User: A tyrosine on a helix sits at the centre of this site on the small metal-binding protein from Thermoplasmatales.

Target: MTYYFKCRDLGWDCSFEHHAEKREDLYPRIRIHFHYAHATNEISDEMMKKIDSVITEGERRDDLPI

Starting antibody Fv: VH: QVQLQQSGPRLVRPSQTLSLTCAISGDSVSSSSVTWSWIRQSPSRGLEWLGRTLYRSSWLNDYAVSVKSRITVNPDTSRNQFTLQLNSVTPEDTALYYCARLLDGSGDTFDLYWGQGTLVTVSS VL: QSALTQPASVSGSPGQSITISCTGTSSDDVDLDGVTWYQQHPDKAPKVLLYYVSVRSSGVSSRFSGSKSGNTASLTISGLQAEDQADYHCSSIAKYSAEVFGGGTKLTVL

Computed backbone of the complex, before any changes:
Amino acid sequence: MTYYFKCRDLGWDCSFEHHAEKREDLYPRIRIHFHYAHATNEISDEMMKKIDSVITEGERRDDLPI
Amino acid sequence: QVQLQQSGPRLVRPSQTLSLTCAISGDSVSSSSVTWSWIRQSPSRGLEWLGRTLYRSSWLNDYAVSVKSRITVNPDTSRNQFTLQLNSVTPEDTALYYCARLLDGSGDTFDLYWGQGTLVTVSS
Amino acid sequence: QSALTQPASVSGSPGQSITISCTGTSSDDVDLDGVTWYQQHPDKAPKVLLYYVSVRSSGVSSRFSGSKSGNTASLTISGLQAEDQADYHCSSIAKYSAEVFGGGTKLTVL
Repeated sequence: MTYYFKCRDLGWDCSFEHHAEKREDLYPRIRIHFHYAHATNEISDEMMKKIDSVITEGERRDDLPI
Repeated sequence: QVQLQQSGPRLVRPSQTLSLTCAISGDSVSSSSVTWSWIRQSPSRGLEWLGRTLYRSSWLNDYAVSVKSRITVNPDTSRNQFTLQLNSVTPEDTALYYCARLLDGSGDTFDLYWGQGTLVTVSS
Repeated sequence: QSALTQPASVSGSPGQSITISCTGTSSDDVDLDGVTWYQQHPDKAPKVLLYYVSVRSSGVSSRFSGSKSGNTASLTISGLQAEDQADYHCSSIAKYSAEVFGGGTKLTVL
């Protein structure tokens, strides 16, 4: 089972995407990306709810376009 | 291909303002997901990140604490460039200055490209 | 006053493997999950080798690998070659700055 995050699904014009085999492994890289790309040191509880709502899961498909 | 071309004076006197320009080709200074930074390198301090500008719905800036009171990084969309201003320089600001483009994108893409570097000497 | 500590120098012979460390001085000040490694030859700008600890940049040889354990990230170069002689820097994000760098490591190939 693979978990996917797309920064654009938050409604932002941002190309960042990440996937992981465990849901919890997404968050370290998302946090680092927010620091680099969105000047955000801490992700608020409200933003974390938004992030959680846009994470998807499925079979591995990183080689298949939509 | 993205290219960064630096320009600016090579000698600046103490107490004056150091001003450098980084001209961008192959990308836009307002491009999403991209961050535009200034980094310097000296024998005594090594590599130092100084500050950045980025566009996300609005312009954001972020500066290193050590220079925050003296630094400004400004985008210029009409000329497709960004600038460094460092006020009240001392000889300790003598360094090789780099501009850089960072794209933290999809598919394990972490694309960091550096300009050619500009050696700036601060001396009377 | 760097939040990241590297050895000043390392050396090795062609064909050997060497490891360069990058240690956070305080885990509250530096996030090692964001470690980036750079190679810098004389009179050249730094070039990214690895980012996010272990992900190789495009075109970088698999001889370069990265790992993290505790408060230390490591760059390993296997099958050492003469052209690997260079300065190596690590960086990561810091609590009060977008990026901090280690002091750099000079690699000599003997």

What surrounds that tyrosine?

Advisor: Target Y36 meets L102 and F110 of the heavy chain (HC) and I93 of the light chain (LC). Numbering is sequential along each chain, and residues without a chain label are the target's. Every structure and binding effect here is computed, not measured. The reference is the best design so far.

User: HC L54, in CDR-H2, rests against H38. Does HC L54→F make a weaker binder?

Advisor: Not weaker, just equivalent in the prediction, so the reference stays. The ring also reaches A39, apparently to little benefit.

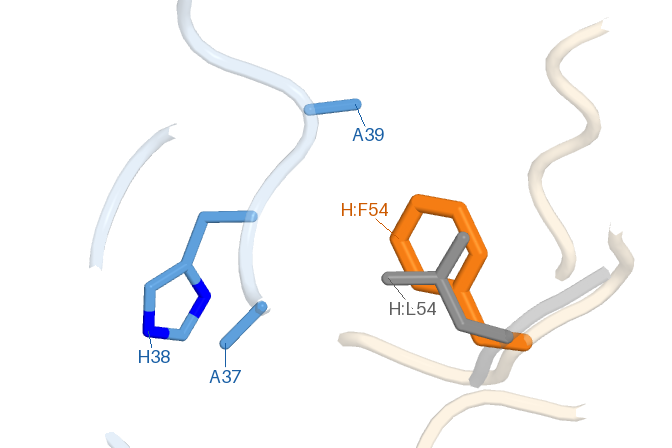
HC L54→F beside A37, H38 and A39, with the old side chain gray, the new one orange and target residues blue. Each close-up shows one of several predicted models, with close polar atoms joined by dashes; the text counts only contacts that most of the models share.

User: HC S106 has a backbone hydrogen bond with S15 and touches E17; LC D33 grazes P28 and I32. Rate HC S106→Q with LC D33→V: helps, hurts or neutral?

Advisor: Neutral, as modelled. Glutamine keeps the E17 contact but loses the bond, while valine settles against I32. The effects may cancel.

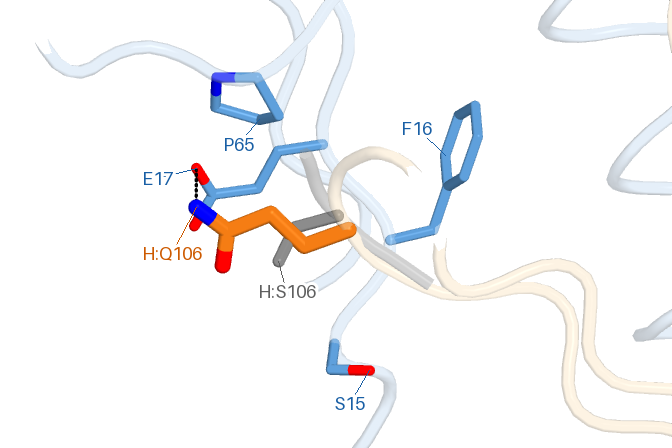
HC S106→Q near S15, F16 and E17.

User: HC S32 hydrogen-bonds to D13, and HC R56 to the A37 backbone; HC D108 and LC A98 skim R29 and H35, respectively. My colleague expects poorer binding from HC S32→D, HC R56→V, HC D108→Q and LC A98→S together. Is that so?

Advisor: Yes, predicted binding is far poorer. No reliable pose emerges, so repulsion between the new aspartate and D13 is only a guess.

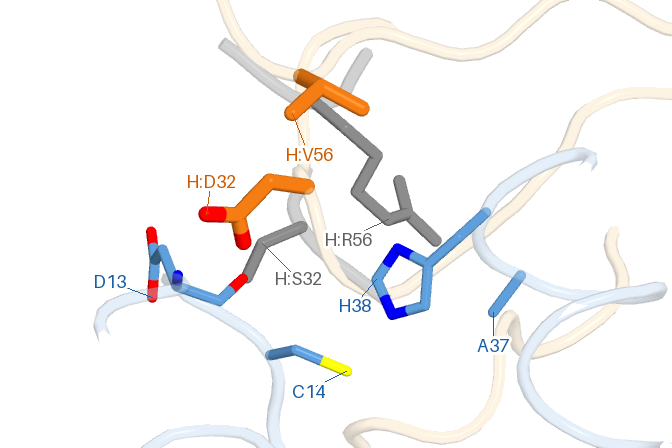
HC R56→V and HC S32→D, overlaid on the reference pose, near D13, A37 and H38.

User: LC V55, in CDR-L2, has no lasting target contact. Should LC V55→E go into affinity maturation?

Advisor: Optional; predicted binding seems unaffected, and it is not kept. Glutamate forms a salt bridge with R29, perhaps only repaying the cost of shedding water.

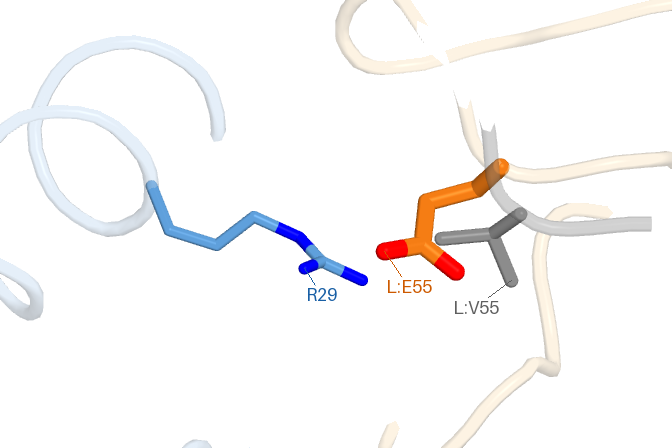
LC V55→E with R29.

User: In CDR-H3, HC G105 brushes S15 through E17, next to the HC S106 bond with S15. Say whether HC G105→H plus HC S106→N raises binding.

Advisor: It doesn't; computed binding is flat. Both new residues touch only lightly, but new backbone bonds from HC G107 to E17 and R29 may offset the lost S15 bond.

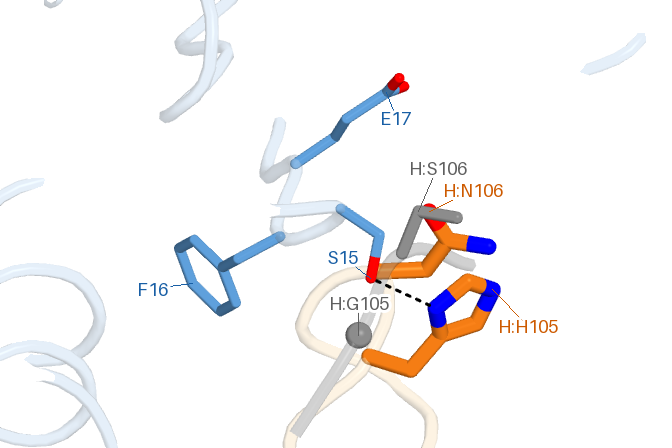
HC G105→H and HC S106→N beside S15, F16 and E17.

User: HC D104 lies against F16 and hydrogen-bonds to H33. Does HC D104→I weaken binding?

Advisor: No, it is predicted to be equivalent. Isoleucine contacts F16 and Y36, so nonpolar packing may compensate for the missing bond.

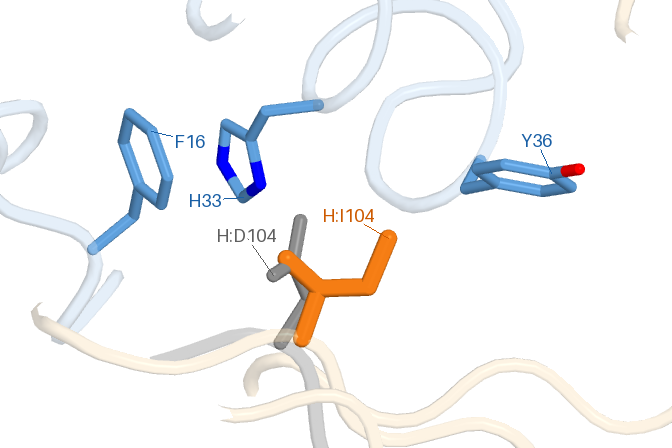
HC D104→I among F16, H33 and Y36.

User: Back at LC V55, which makes no stable contact, how do you rate LC V55→K?

Advisor: Neutral in the model. Lysine finds no steady partner either, and neither charge tried here offers an advantage.

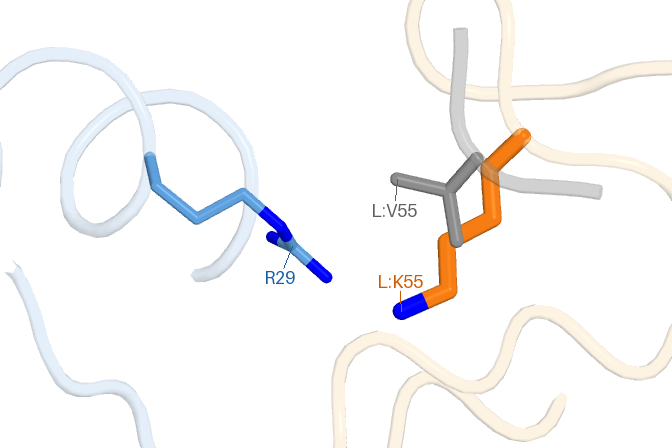
LC V55→K with R29.

User: HC R56 bonds to the A37 backbone, and HC D104 to H33. Is my colleague correct that HC R56→L with HC D104→F binds more poorly?

Advisor: No, predicted binding is comparable, so the starting design remains the reference. Leucine meets W12 and H38, and phenylalanine meets I32, H33 and Y36, plausibly trading hydrogen bonds for buried surface.

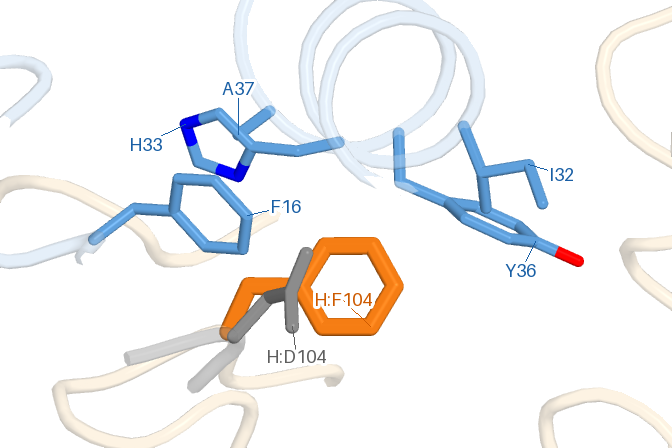
HC D104→F near I32, H33 and Y36.

User: In CDR-L1, LC D33 only grazes P28 and I32, and LC G34 grazes I32 and Y36. Should LC D33→L with LC G34→A go forward?

Advisor: Yes; the pair boosts predicted binding and becomes the reference. Those glancing contacts become close packing, and the alanine backbone hydrogen-bonds to Y36. Covering the helix's nonpolar face probably helps, though neither substitution can be credited alone.

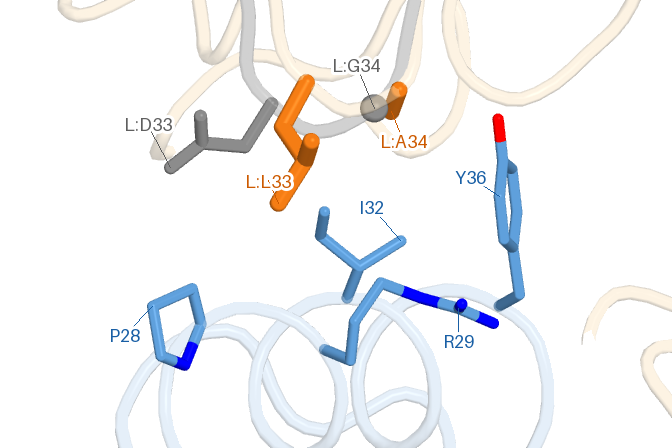
LC D33→L and LC G34→A beside P28, I32 and Y36.

User: LC A98, in CDR-L3, lightly touches H35 and Y36. Say whether LC A98→L raises binding.

Advisor: It does in the prediction, giving a new reference. Leucine reaches N41, and HC L60 now meets A39. Wider coverage of this target loop may outweigh several lost hydrogen bonds, including that from LC A34 to Y36.

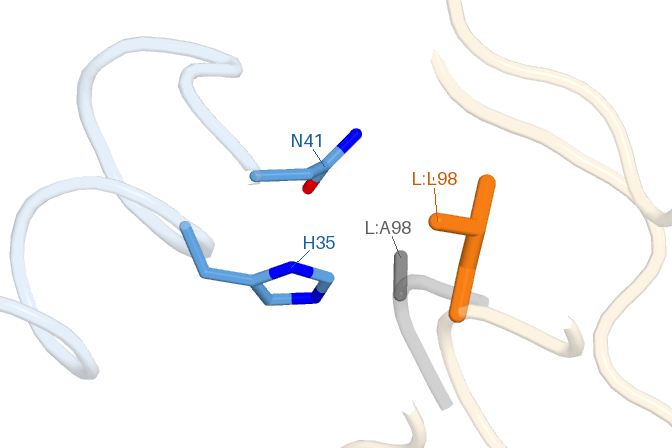
LC A98→L near H35 and N41, with the earlier binder overlaid on the new pose.

User: HC S32, in CDR-H1, hydrogen-bonds to the side chain and backbone of D13. Is HC S32→H a weaker binder?

Advisor: Its modelled binding is equivalent, and serine stays. Histidine still leans on D13 without those bonds, suggesting they are dispensable.

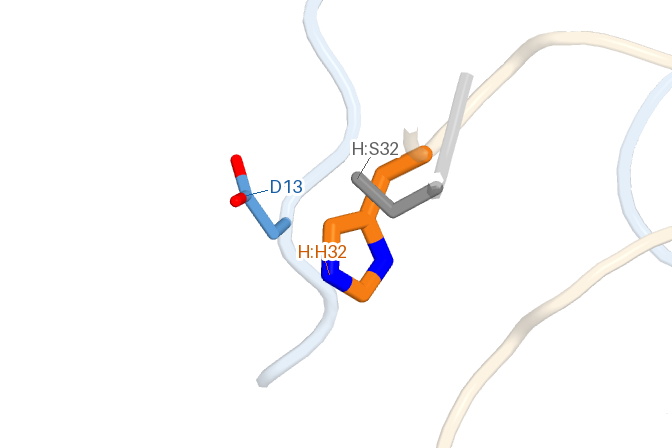
HC S32→H beside D13.

User: HC R56 bonds to A37, LC L33 covers P28 and I32, LC A34 touches I32, and LC K95 skims E42. Rate the combination of HC R56→L, LC L33→G, LC A34→Y and LC K95→N.

Advisor: It hurts predicted binding badly. Leucine meets W12 and H38 and tyrosine stays on I32, but glycine and asparagine lose touch with the target. Stripping the leucine from P28 and I32 is a plausible cause, though not an isolated one.

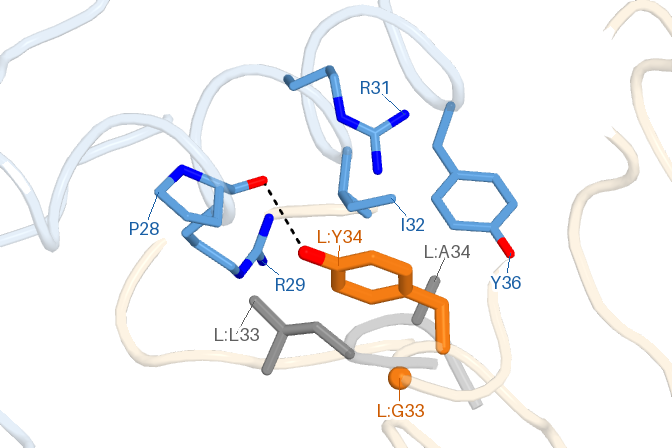
LC A34→Y and LC L33→G near P28, I32 and Y36.

User: HC F110 presses against Y36. My colleague thinks HC F110→V binds more poorly. Do you agree?

Advisor: Yes, far more poorly by prediction. Valine falls short of Y36, and HC T35 loses its bond to that residue's backbone. The large ring probably helps seat the tyrosine.

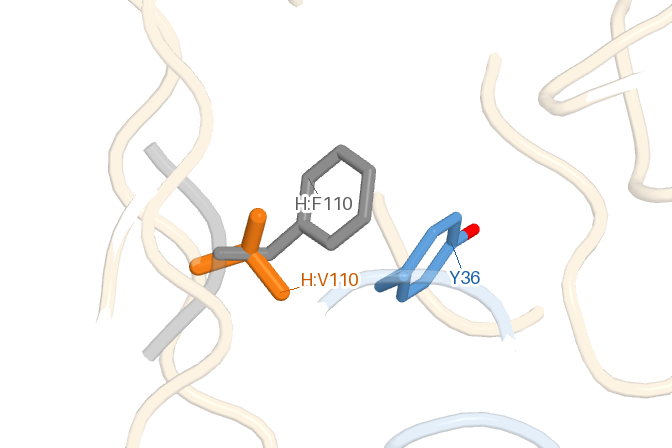
HC F110→V with Y36.

User: HC D104 now forms a salt bridge with R29, bonds to H33 and touches Y36; HC S106 skims S15 and F16. LC L33 covers P28 and I32, and LC I93 covers I32, H35 and Y36. Should HC D104→Q, HC S106→N, LC L33→W and LC I93→W go forward together?

Advisor: No; they undermine computed binding. Glutamine keeps only Y36, asparagine makes little contact, and neither tryptophan packs against I32. Either the polar or the nonpolar losses could be responsible.

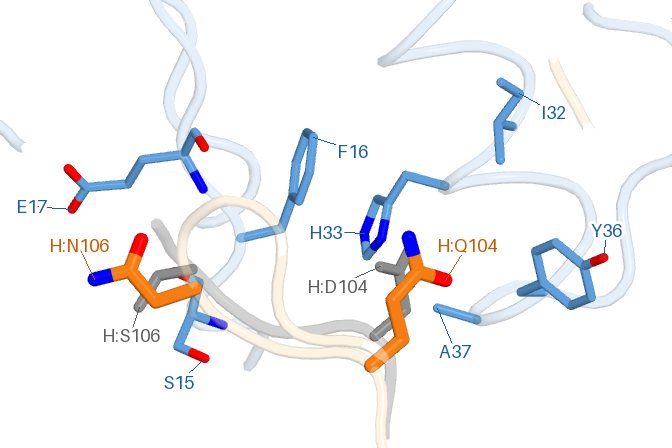
HC D104→Q and HC S106→N near S15, F16, H33 and Y36.

User: HC D104 holds R29 and H33, HC S106 brushes S15, HC F110 meets Y36, and LC L98 meets N41. Say whether combining HC D104→L, HC S106→I, HC F110→Y and LC L98→S raises binding.

Advisor: It doesn't; predicted binding falls. Leucine touches H33 and Y36 without the polar bonds, tyrosine makes no lasting contact, and isoleucine and serine merely graze the target. Several of these losses may contribute.

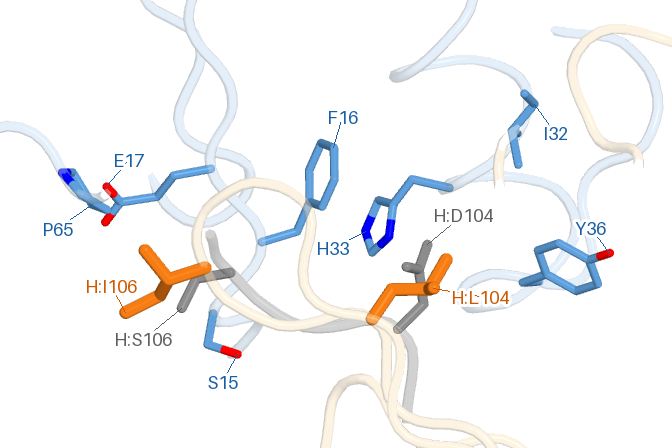
HC D104→L and HC S106→I near S15, H33 and Y36.

User: HC L103 and HC T109 lack steady contacts, HC G105 skims S15 and F16, and HC D108 bonds to H18 and pairs with the charge of R29. Do HC L103→E, HC G105→L, HC D108→N and HC T109→Q together weaken binding?

Advisor: Predicted binding is stronger, in fact, and this becomes the reference. The leucine backbone and the asparagine both hydrogen-bond to R29, glutamine grazes it, and glutamate has no stable contact. HC S106 gains a bond to the E17 backbone. CDR-H3 may fit better around R29 despite losing a salt bridge, but the credit belongs to the set.

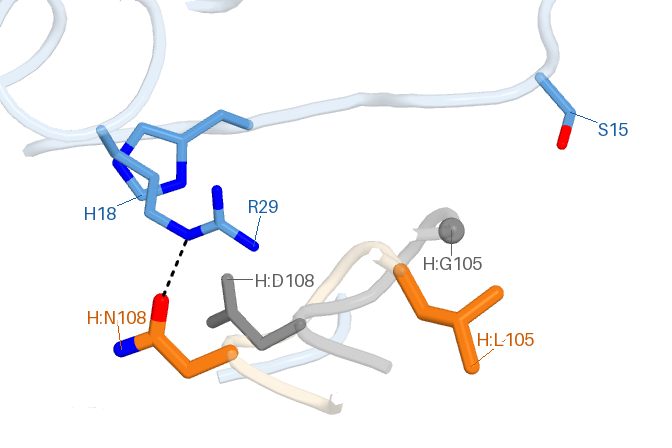
HC D108→N and HC G105→L near S15, H18 and R29.

User: HC D104 still engages R29, H33 and Y36, and HC S106 bonds to E17. Does HC D104→H with HC S106→T help, hurt or neither?

Advisor: It hurts, as modelled. Histidine keeps an H33 bond and touches F16 but loses the salt bridge, and threonine loses the E17 bond. HC L105 and HC N108 also release R29, suggesting that these contacts depend on each other.

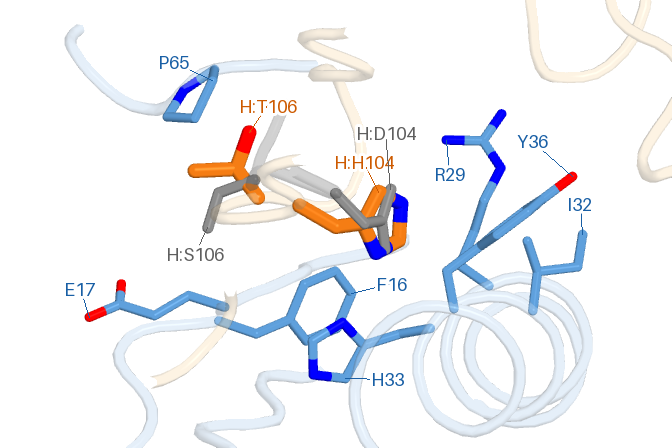
HC D104→H and HC S106→T near F16, E17, R29 and H33.

User: HC E103 has no steady partner, HC L105 and HC N108 bond to R29, and LC L98 touches N41. Does combining HC E103→L, HC L105→G, HC N108→D and LC L98→A give poorer binding, as my colleague suspects?

Advisor: Yes, the prediction agrees, so the reference stands. The restored residues make glancing contacts at most. Losing two R29 bonds and the N41 contact likely explains the drop.

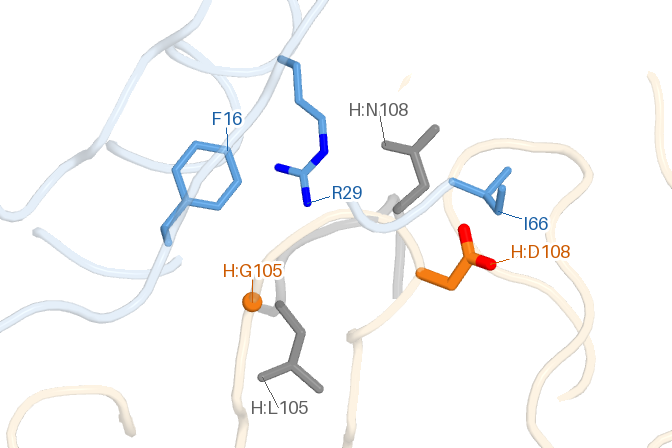
HC L105→G and HC N108→D near F16, R29 and I66.

User: Which design is best overall?

Advisor: The one carrying LC D33→L, LC G34→A, LC A98→L, HC L103→E, HC G105→L, HC D108→N and HC T109→Q. It is predicted to bind far better than the start, with a confidently modelled interface.

Its sequence: VH: QVQLQQSGPRLVRPSQTLSLTCAISGDSVSSSSVTWSWIRQSPSRGLEWLGRTLYRSSWLNDYAVSVKSRITVNPDTSRNQFTLQLNSVTPEDTALYYCARLEDLSGNQFDLYWGQGTLVTVSS VL: QSALTQPASVSGSPGQSITISCTGTSSDDVDLLAVTWYQQHPDKAPKVLLYYVSVRSSGVSSRFSGSKSGNTASLTISGLQAEDQADYHCSSIAKYSLEVFGGGTKLTVL

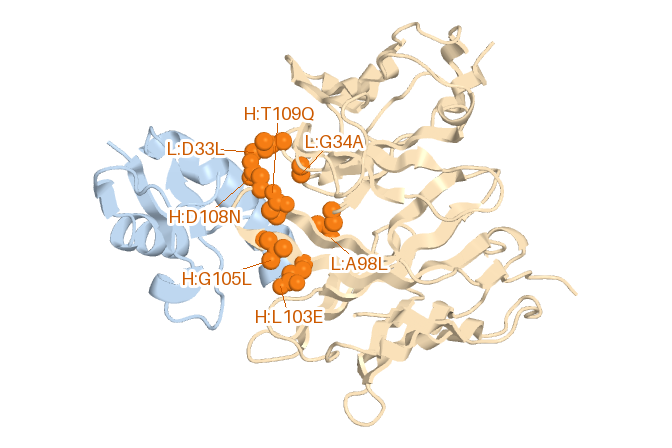
The whole final complex, with the target pale blue, the binder pale orange and substituted side chains as orange spheres.

User: What does this target want from a binder?

Advisor: The predictions favor nonpolar cover for the helix: phenylalanine at HC 110 against Y36, and leucine at LC 33, alanine at LC 34 and isoleucine at LC 93 around I32. Leucine at LC 98 extends the interface to N41. Around R29 they favor polar partners: aspartate at HC 104, asparagine at HC 108 and the HC 105 backbone.

They argue most directly against shrinking HC F110. With less certainty, because the substitutions come in groups, they disfavor glycine or bulky aromatics at those LC positions around I32, and replacing HC D104 once it pairs with R29, although it is replaceable before then. An extra contact alone, even a salt bridge from LC 55, need not improve predicted binding.